# Side-chain substitutions in a nanobody against a Bacteroidota HMA domain-containing protein

A surface rich in lysine and asparagine is well solvated, so a binder must compensate for the water it displaces. The site on this HMA domain-containing protein from Bacteroidota poses that problem across a helix, a loop and a strand, with a few nonpolar side chains among the polar ones. All complexes described here are models, and all binding outcomes are predictions drawn from them.

Target sequence: MELLLFRTDIKSKKKVKSLKPTFNNHSEIIKWSIDLEDIDNVLRIEATKKLSEEDVIKLVQLKGFYIKILPD

Starting nanobody (VHH): DVQLQESGGGLVQAGGSLRLSCAASGSLSSDAILGWWRQAPGKEREFVARITRTGNLALADSVKGRFTISIDSAENTLALQMNRLKPEDTAVYYCFAQDDDEYWGQGTQVTVSS

Computed backbone of the complex, before any changes:
Amino acid sequence: MELLLFRTDIKSKKKVKSLKPTFNNHSEIIKWSIDLEDIDNVLRIEATKKLSEEDVIKLVQLKGFYIKILPD
Amino acid sequence: DVQLQESGGGLVQAGGSLRLSCAASGSLSSDAILGWWRQAPGKEREFVARITRTGNLALADSVKGRFTISIDSAENTLALQMNRLKPEDTAVYYCFAQDDDEYWGQGTQVTVSS
Repeated sequence: MELLLFRTDIKSKKKVKSLKPTFNNHSEIIKWSIDLEDIDNVLRIEATKKLSEEDVIKLVQLKGFYIKILPD
Repeated sequence: DVQLQESGGGLVQAGGSLRLSCAASGSLSSDAILGWWRQAPGKEREFVARITRTGNLALADSVKGRFTISIDSAENTLALQMNRLKPEDTAVYYCFAQDDDEYWGQGTQVTVSS
């Protein structure tokens, strides 16, 4: 199991809800959350080893959101 | 709001079987993730299994071939069939749902004696 972290511009519950069908129906995504109180609006994904950071970036960008890998 | 209630935990000998059930009260969308996580004493909570109503499922490598996850959509219940249980399966098992928010049950103890 892999932990993937991203900074995003997903700032509202409405925007989070728009991602739900995409993330919840993805078999490689085990669990996910977005911290709406964080200034970086961190997207946390727990996933199988088959899901890459690039795969997540593509999914989120197709919805029209900003996303970058969260650096250490 | 959604509330999750686990049942079916208990004490079983190694090699035995248990079936866990989770009843959900309230409404979950058709694309909600339903699943099971577990936590052994002194360890972090770990993934066991998940499923969606569309049939997309995943199991942790440590339980593949031994555990089966299923949904009874008519009764809005989630089940975990645990076969060939090992002492290392001893943990508190939590029902989990991800919809707009995360929902967790209170947990049910599973103890596997050698």

Residues are numbered sequentially along each chain, without an antibody numbering scheme. Initially, the binder's CDR1 and CDR3 meet target helix residues K20 and N24, while CDR2 lies along the target loop around S27. CDR3 and the framework cover the target strand at I30, K31 and W32.

## 1. N56T/E102Q

Against the target, the N56T/E102Q variant is predicted to perform better than the starting design. In CDR2, T56 gives up asparagine's hydrogen bond to the backbone of target N25 and rests against target N25 and S27. In CDR3, Q102 stays against target K31 but exchanges a salt bridge with it for a hydrogen bond to the backbone of target W32. Either change could be responsible, and both are carried forward.

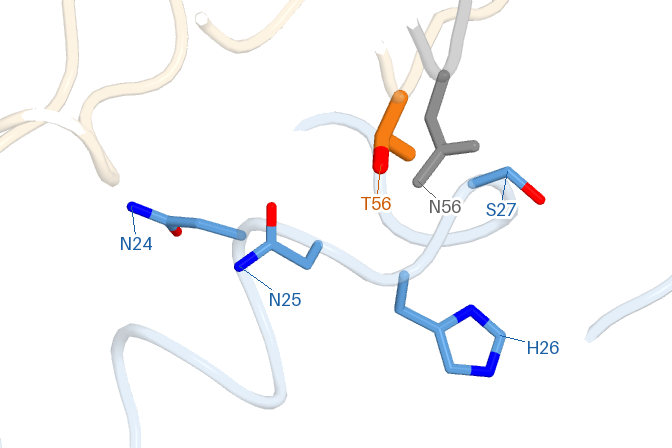
N56T with target N24, N25, H26 and S27; close-ups show the old side chain in gray, the new one in orange and target residues in blue. Each close-up shows one of several predicted models, with close polar atoms joined by dashes; the text follows the consensus of the predictions, so the two can differ.

## 2. D31Y

D31Y presumably makes the binder inferior to the best design so far. In CDR1, D31 lies against target K20 and hydrogen-bonds through its backbone to target N24, whereas tyrosine keeps no consistent contact. Neighboring contacts rearrange, and binder S29 loses its hydrogen bond to target K20. The ring may be too bulky to sit against the helix, and D31 is retained.

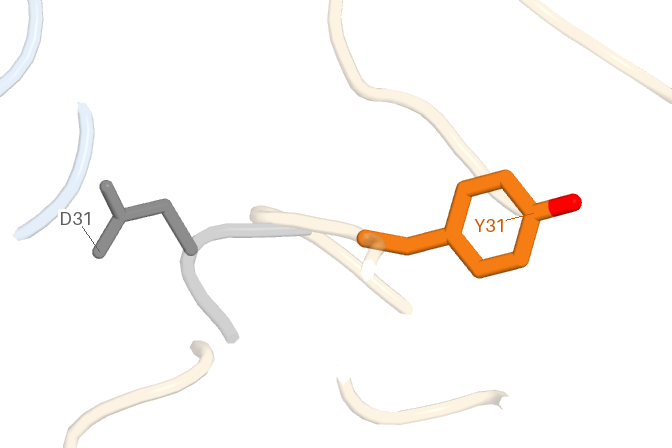
D31Y, with the earlier binder superposed on the new pose and no target residue near enough to draw.

## 3. T56H/F96I

In the T56H/F96I variant, predicted recognition of the target is much poorer. No reliable complex emerges, so only the former contacts are known: T56 against target N25 and S27, and CDR3 residue F96 against target K31. Histidine could crowd the loop, or isoleucine could be a poor replacement for a flat ring beside the lysine. Neither is kept.

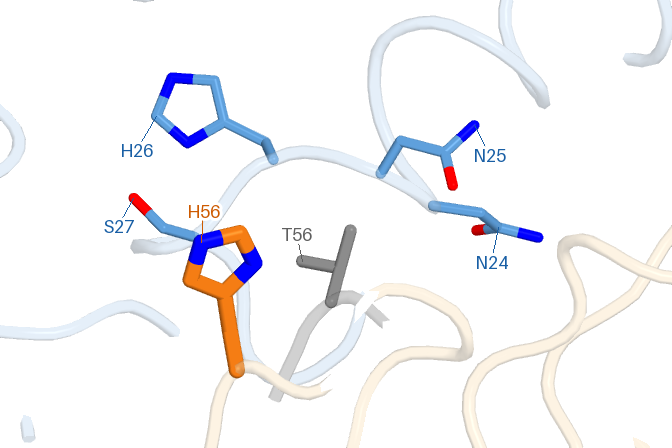
T56H beside target N24, N25, H26 and S27.

## 4. A32S/D99N

Judged against the best design so far, A32S/D99N confers improved predicted binding. CDR1 position 32 only grazes target N24 with either side chain. In CDR3, N99 loses aspartate's salt bridge to target K20, and its backbone hydrogen-bonds to target N24. Binder Q98 also gains a backbone bond to that asparagine, and binder R50 reaches the backbone of target S27, although binder S29, R50 and T54 each give up a bond to the helix. The gain may reflect this reseating but cannot be assigned to one substitution. Both are kept.

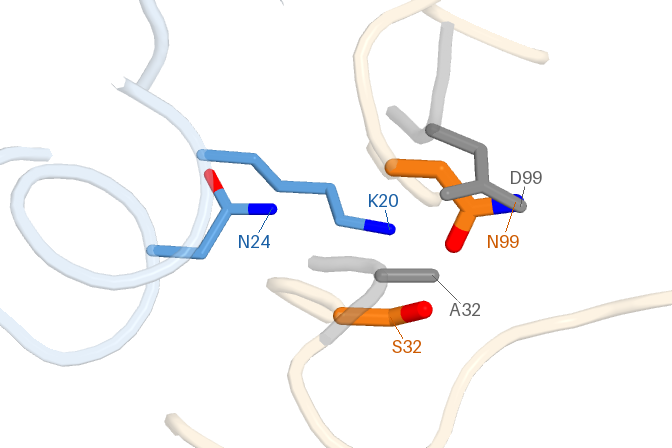
D99N and A32S with target K20 and N24.

## 5. S29A/T56P

For S29A/T56P, the prediction is much weaker binding. Local contacts do little to explain this: CDR1 position 29 remains marginal to target K20, and P56 meets target S27 as threonine does. Elsewhere, binder R50 shifts a bond from target S27 to N24, Q98 loses its bond to target N24, and D31 loses its packing against target K20. Proline may distort CDR2, but S29A could contribute. The pair is discarded.

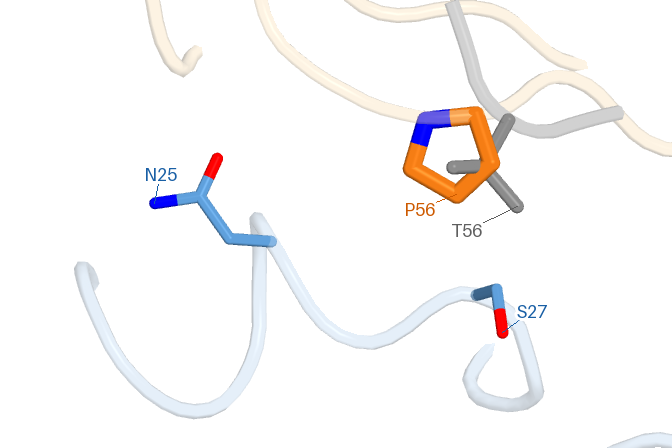
T56P with target N25 and S27.

## 6. D31E/Q98L

The affinity predicted for D31E/Q98L trails far behind that of the best design so far, and no dependable pose is obtained. Here the original D31 forms a salt bridge with target K20, while Q98 bonds to target N24 and both lies against target W32 and hydrogen-bonds to its backbone. Glutamate keeps the charge but adds length, and leucine cannot form glutamine's side-chain hydrogen bond. Either could be costly, and neither is adopted.

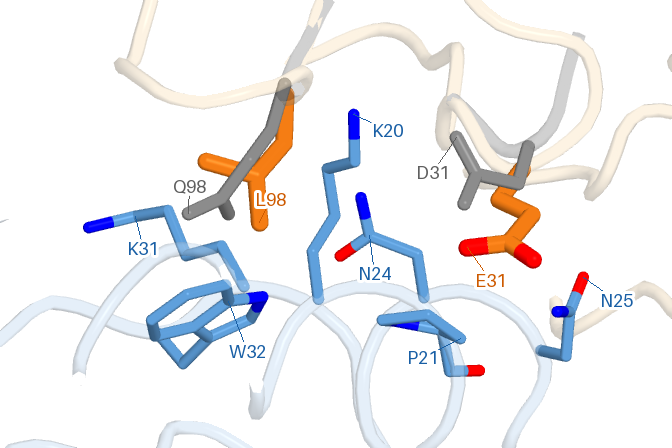
Q98L and D31E superposed on the earlier pose, with target K20, P21, N24, N25, K31 and W32.

## 7. T54S

Against the target, the T54S variant is expected to perform about on par with the best design so far. T54 in CDR2 only brushes target N25, and serine has no persistent contact. The methyl group apparently contributes little at this edge of the interface. T54 stays.

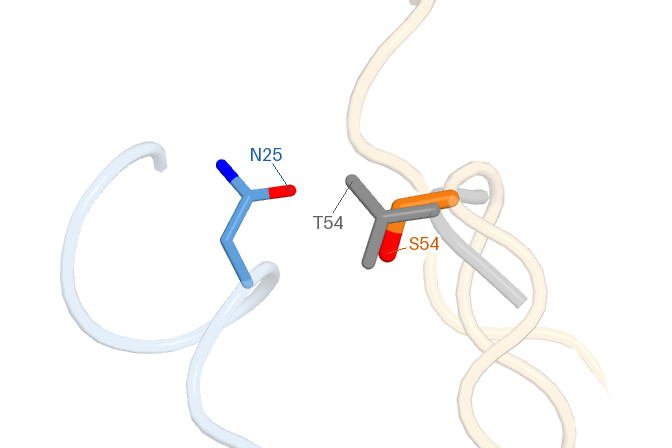
T54S beside target N25.

## 8. R50G

In terms of predicted binding, R50G makes the binder far inferior to the best design so far. R50 in CDR2 hydrogen-bonds to the backbone of target H26, S27 and I29, and the glycine variant yields no credible complex. Arginine's long side chain and guanidinium donors suit a loop with exposed carbonyls, so its removal probably eliminates an anchor. R50 is retained.

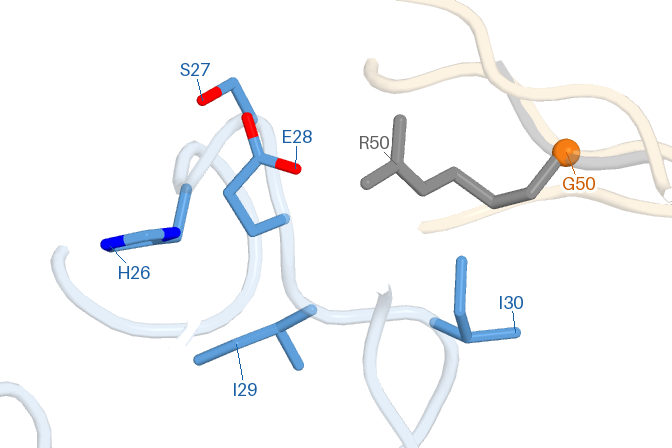
R50G superposed on the earlier pose, with target H26, S27, E28, I29 and I30.

## 9. I33A

In the I33A variant, modeled recognition of the target is better. CDR1 residue I33 presses against target N24, which alanine scarcely reaches. Binder T52 now meets target N25, Q102 gains packing against target K31, and D100 forms a salt bridge with target K13, while framework W37 loses contact with target I30. Removing a branched hydrocarbon from beside the polar asparagine may let the surrounding loops settle more favorably. I33A is carried forward.

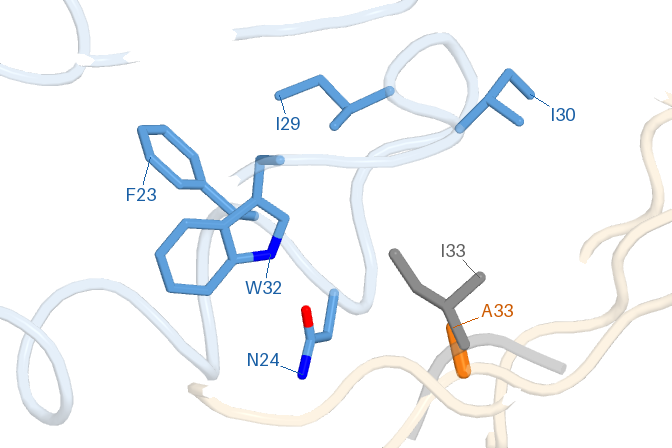
I33A with target F23, N24, I29, I30 and W32.

## 10. F96E

Relative to the best design so far, F96E confers greatly diminished predicted binding. Glutamate might in principle pair with target K31, but no trustworthy pose results. The phenyl ring of F96 probably supports the lysine's aliphatic stem, a role that a strongly hydrated carboxylate fills poorly. F96 stays.

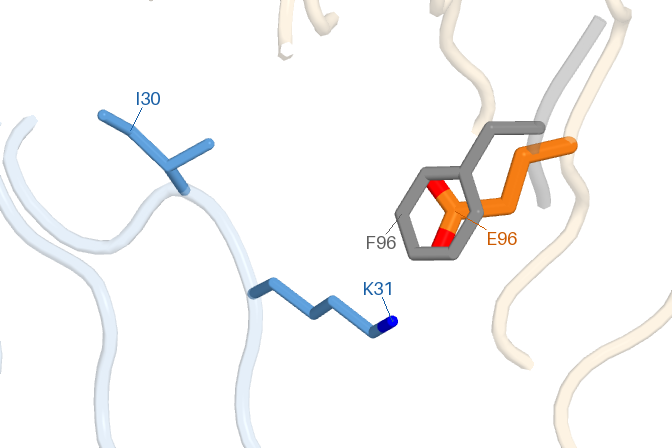
F96E with target I30 and K31.

## 11. N99E

For N99E, the computed outcome is better binding. By this stage N99 has only glancing contact with target K20, N24 and W32. Glutamate lies along target K20, forms a salt bridge with it, and bonds through its backbone to target N24. Binder D31 gains contact with target P21, and W37 regains target I30. Since aspartate was replaced in the favorable pair of round 4, the benefit may depend on glutamate's reach as well as its charge. E99 is carried forward.

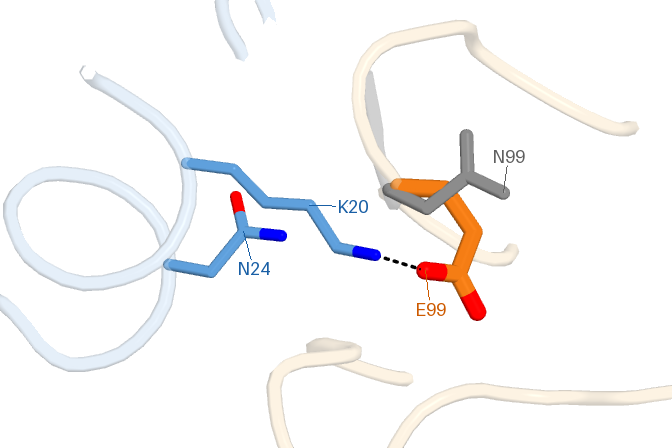
N99E with target K20 and N24.

## 12. Q98Y

The modeled affinity of Q98Y falls far below that of the best design so far, with no reliable placement on the target. Q98 spans helix and strand, bonding to target N24 and to the backbone of target W32 while resting against that tryptophan. Tyrosine is larger and, like leucine in round 6, lacks the amide that probably makes this fit possible. Q98 is retained.

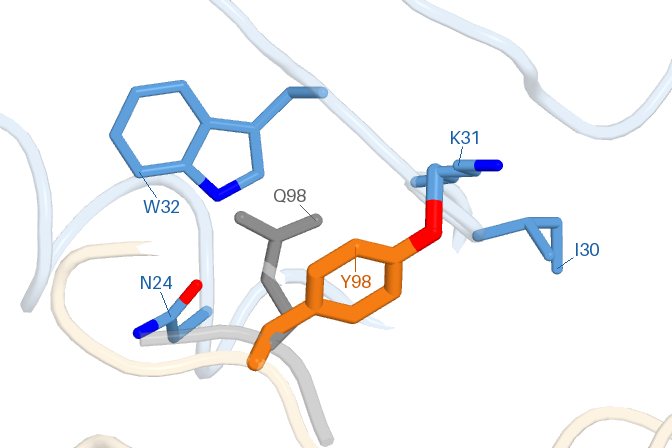
Q98Y with target N24, I30, K31 and W32.

## 13. T54S/F96P

Against the target, the T54S/F96P variant is predicted to perform much worse than the best design so far, and its pose is unresolved. T54 has little contact with target N25, and serine was tolerated there in round 7, so F96P is the likelier cause. Proline removes the ring from target K31 and may also disturb the backbone at the base of CDR3. Neither substitution is kept.

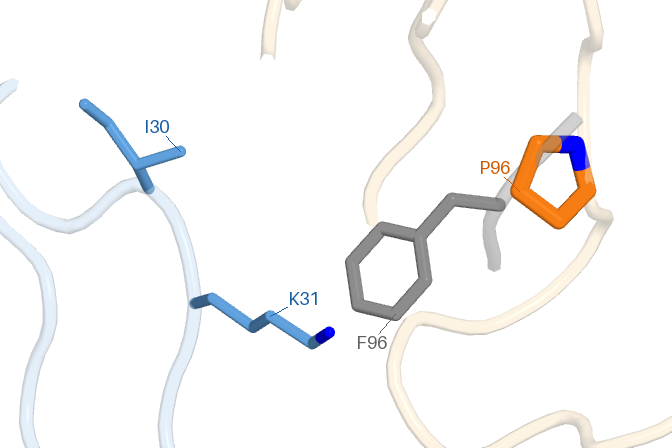
F96P with target I30 and K31.

## 14. Q102D

Q102D presumably leaves the binder inferior to the best design so far in binding the target. Aspartate stays against target K31 and adds a salt bridge, but loses the hydrogen bond to the backbone of target W32. Binder R50 also exchanges its bond to target S27 for one to N24 and gains contact with target I30. Together with round 1, this suggests that an amide reaching the strand backbone is worth more here than an ion pair. Q102 stays.

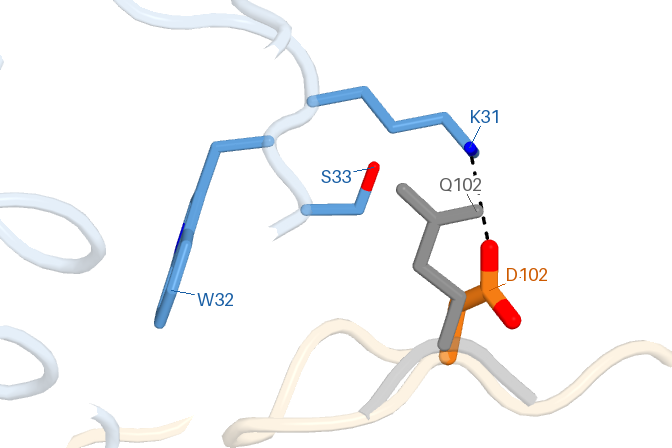
Q102D with target K31, W32 and S33.

## 15. D31F/R50P

In the D31F/R50P variant, recognition of the target is predicted to be much poorer, and no convincing complex forms. Phenylalanine adds bulk where D31 meets target K20, P21 and N24, and proline removes R50's bonds to the target loop. Rounds 2 and 8 make both plausible causes, and both are discarded.

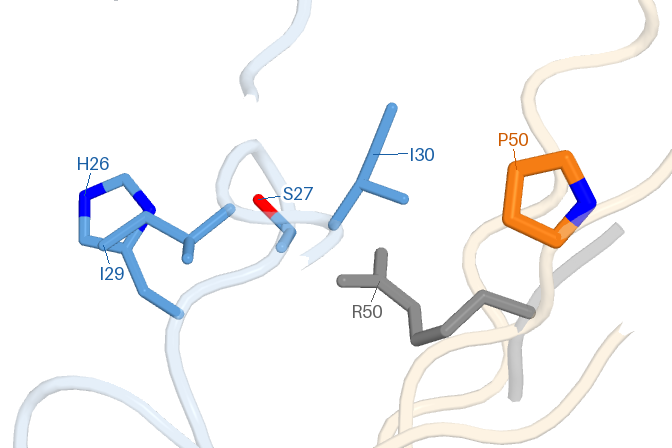
R50P with target H26, S27, I29 and I30.

## 16. D31M

Compared with the best design so far, D31M confers sharply diminished binding in the model, which settles on no pose. D31 fits against target K20 and P21 with its backbone bonded to target N24. Methionine is flexible but longer and nonpolar, and probably cannot preserve this arrangement. D31 is retained.

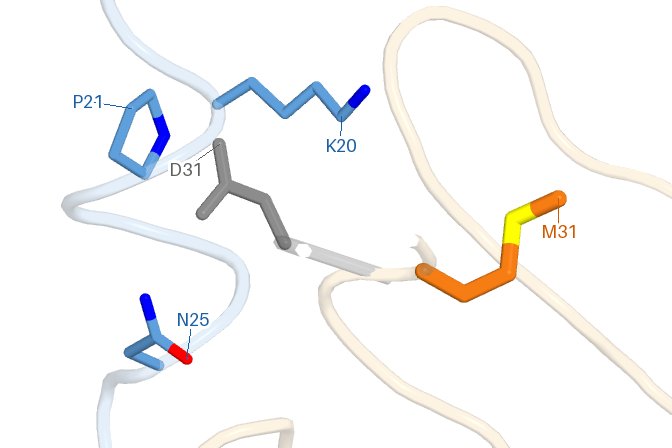
D31M superposed on the earlier pose, with target K20, P21 and N25.

## 17. D31N

For D31N, the prediction is essentially no difference in binding. Asparagine preserves the contacts with target K20 and P21 and the backbone bond to target N24. Because every variant with a larger residue here fares worse, compact polar shape appears to matter more than charge. D31 stays.

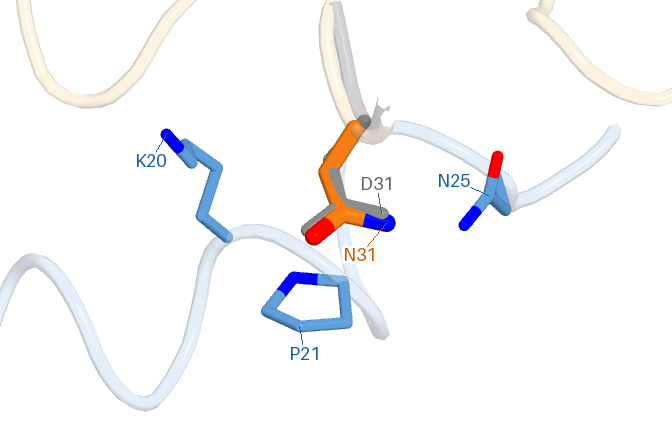
D31N with target K20, P21 and N25.

## Final design and requirements of the site

The best design overall comes from round 11 and differs from the start by A32S/I33A/N56T/D99E/E102Q. Its predicted binding is far better than that of the starting nanobody, and its interface is modeled with confidence.

Final sequence: DVQLQESGGGLVQAGGSLRLSCAASGSLSSDSALGWWRQAPGKEREFVARITRTGTLALADSVKGRFTISIDSAENTLALQMNRLKPEDTAVYYCFAQEDDQYWGQGTQVTVSS

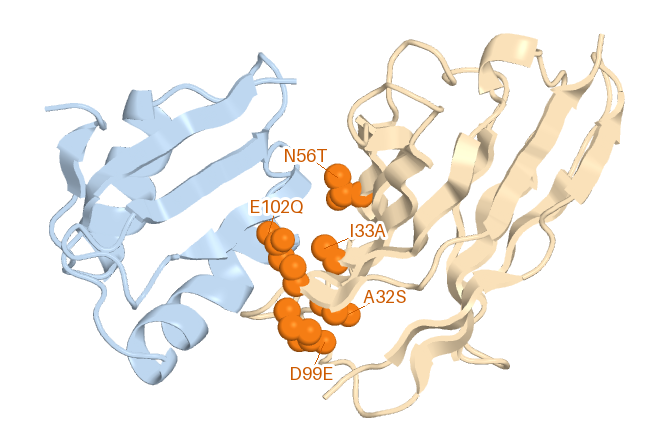
The final complex, with the target in pale blue, the binder in pale orange and side chains that differ from the start as orange spheres.

Along the target helix, the predictions favor a short polar residue, aspartate or asparagine, at binder position 31 and a glutamate at 99 that reaches target K20. Beside target N24, alanine is preferred to isoleucine at binder position 33. At the target loop, they favor arginine at 50 to bond to the backbone of H26, S27 and I29. Binder T56 accompanies it, although tested only in pairs, and position 54 accepts threonine or serine.

Along the target strand, the predictions favor phenylalanine at binder position 96 against target K31, and glutamines at 98 and 102 bonding to the backbone of target W32. Framework W37, F47 and W104, none of them varied, provide further packing around target M1, I30 and K31. The models disfavor bulk at binder positions 31 and 98, loss of R50 or F96, and, less certainly, proline in CDR2. They also argue against adding acids merely because lysines are near: glutamate helps at 99, but acids at 96 and 102 are predicted to weaken binding.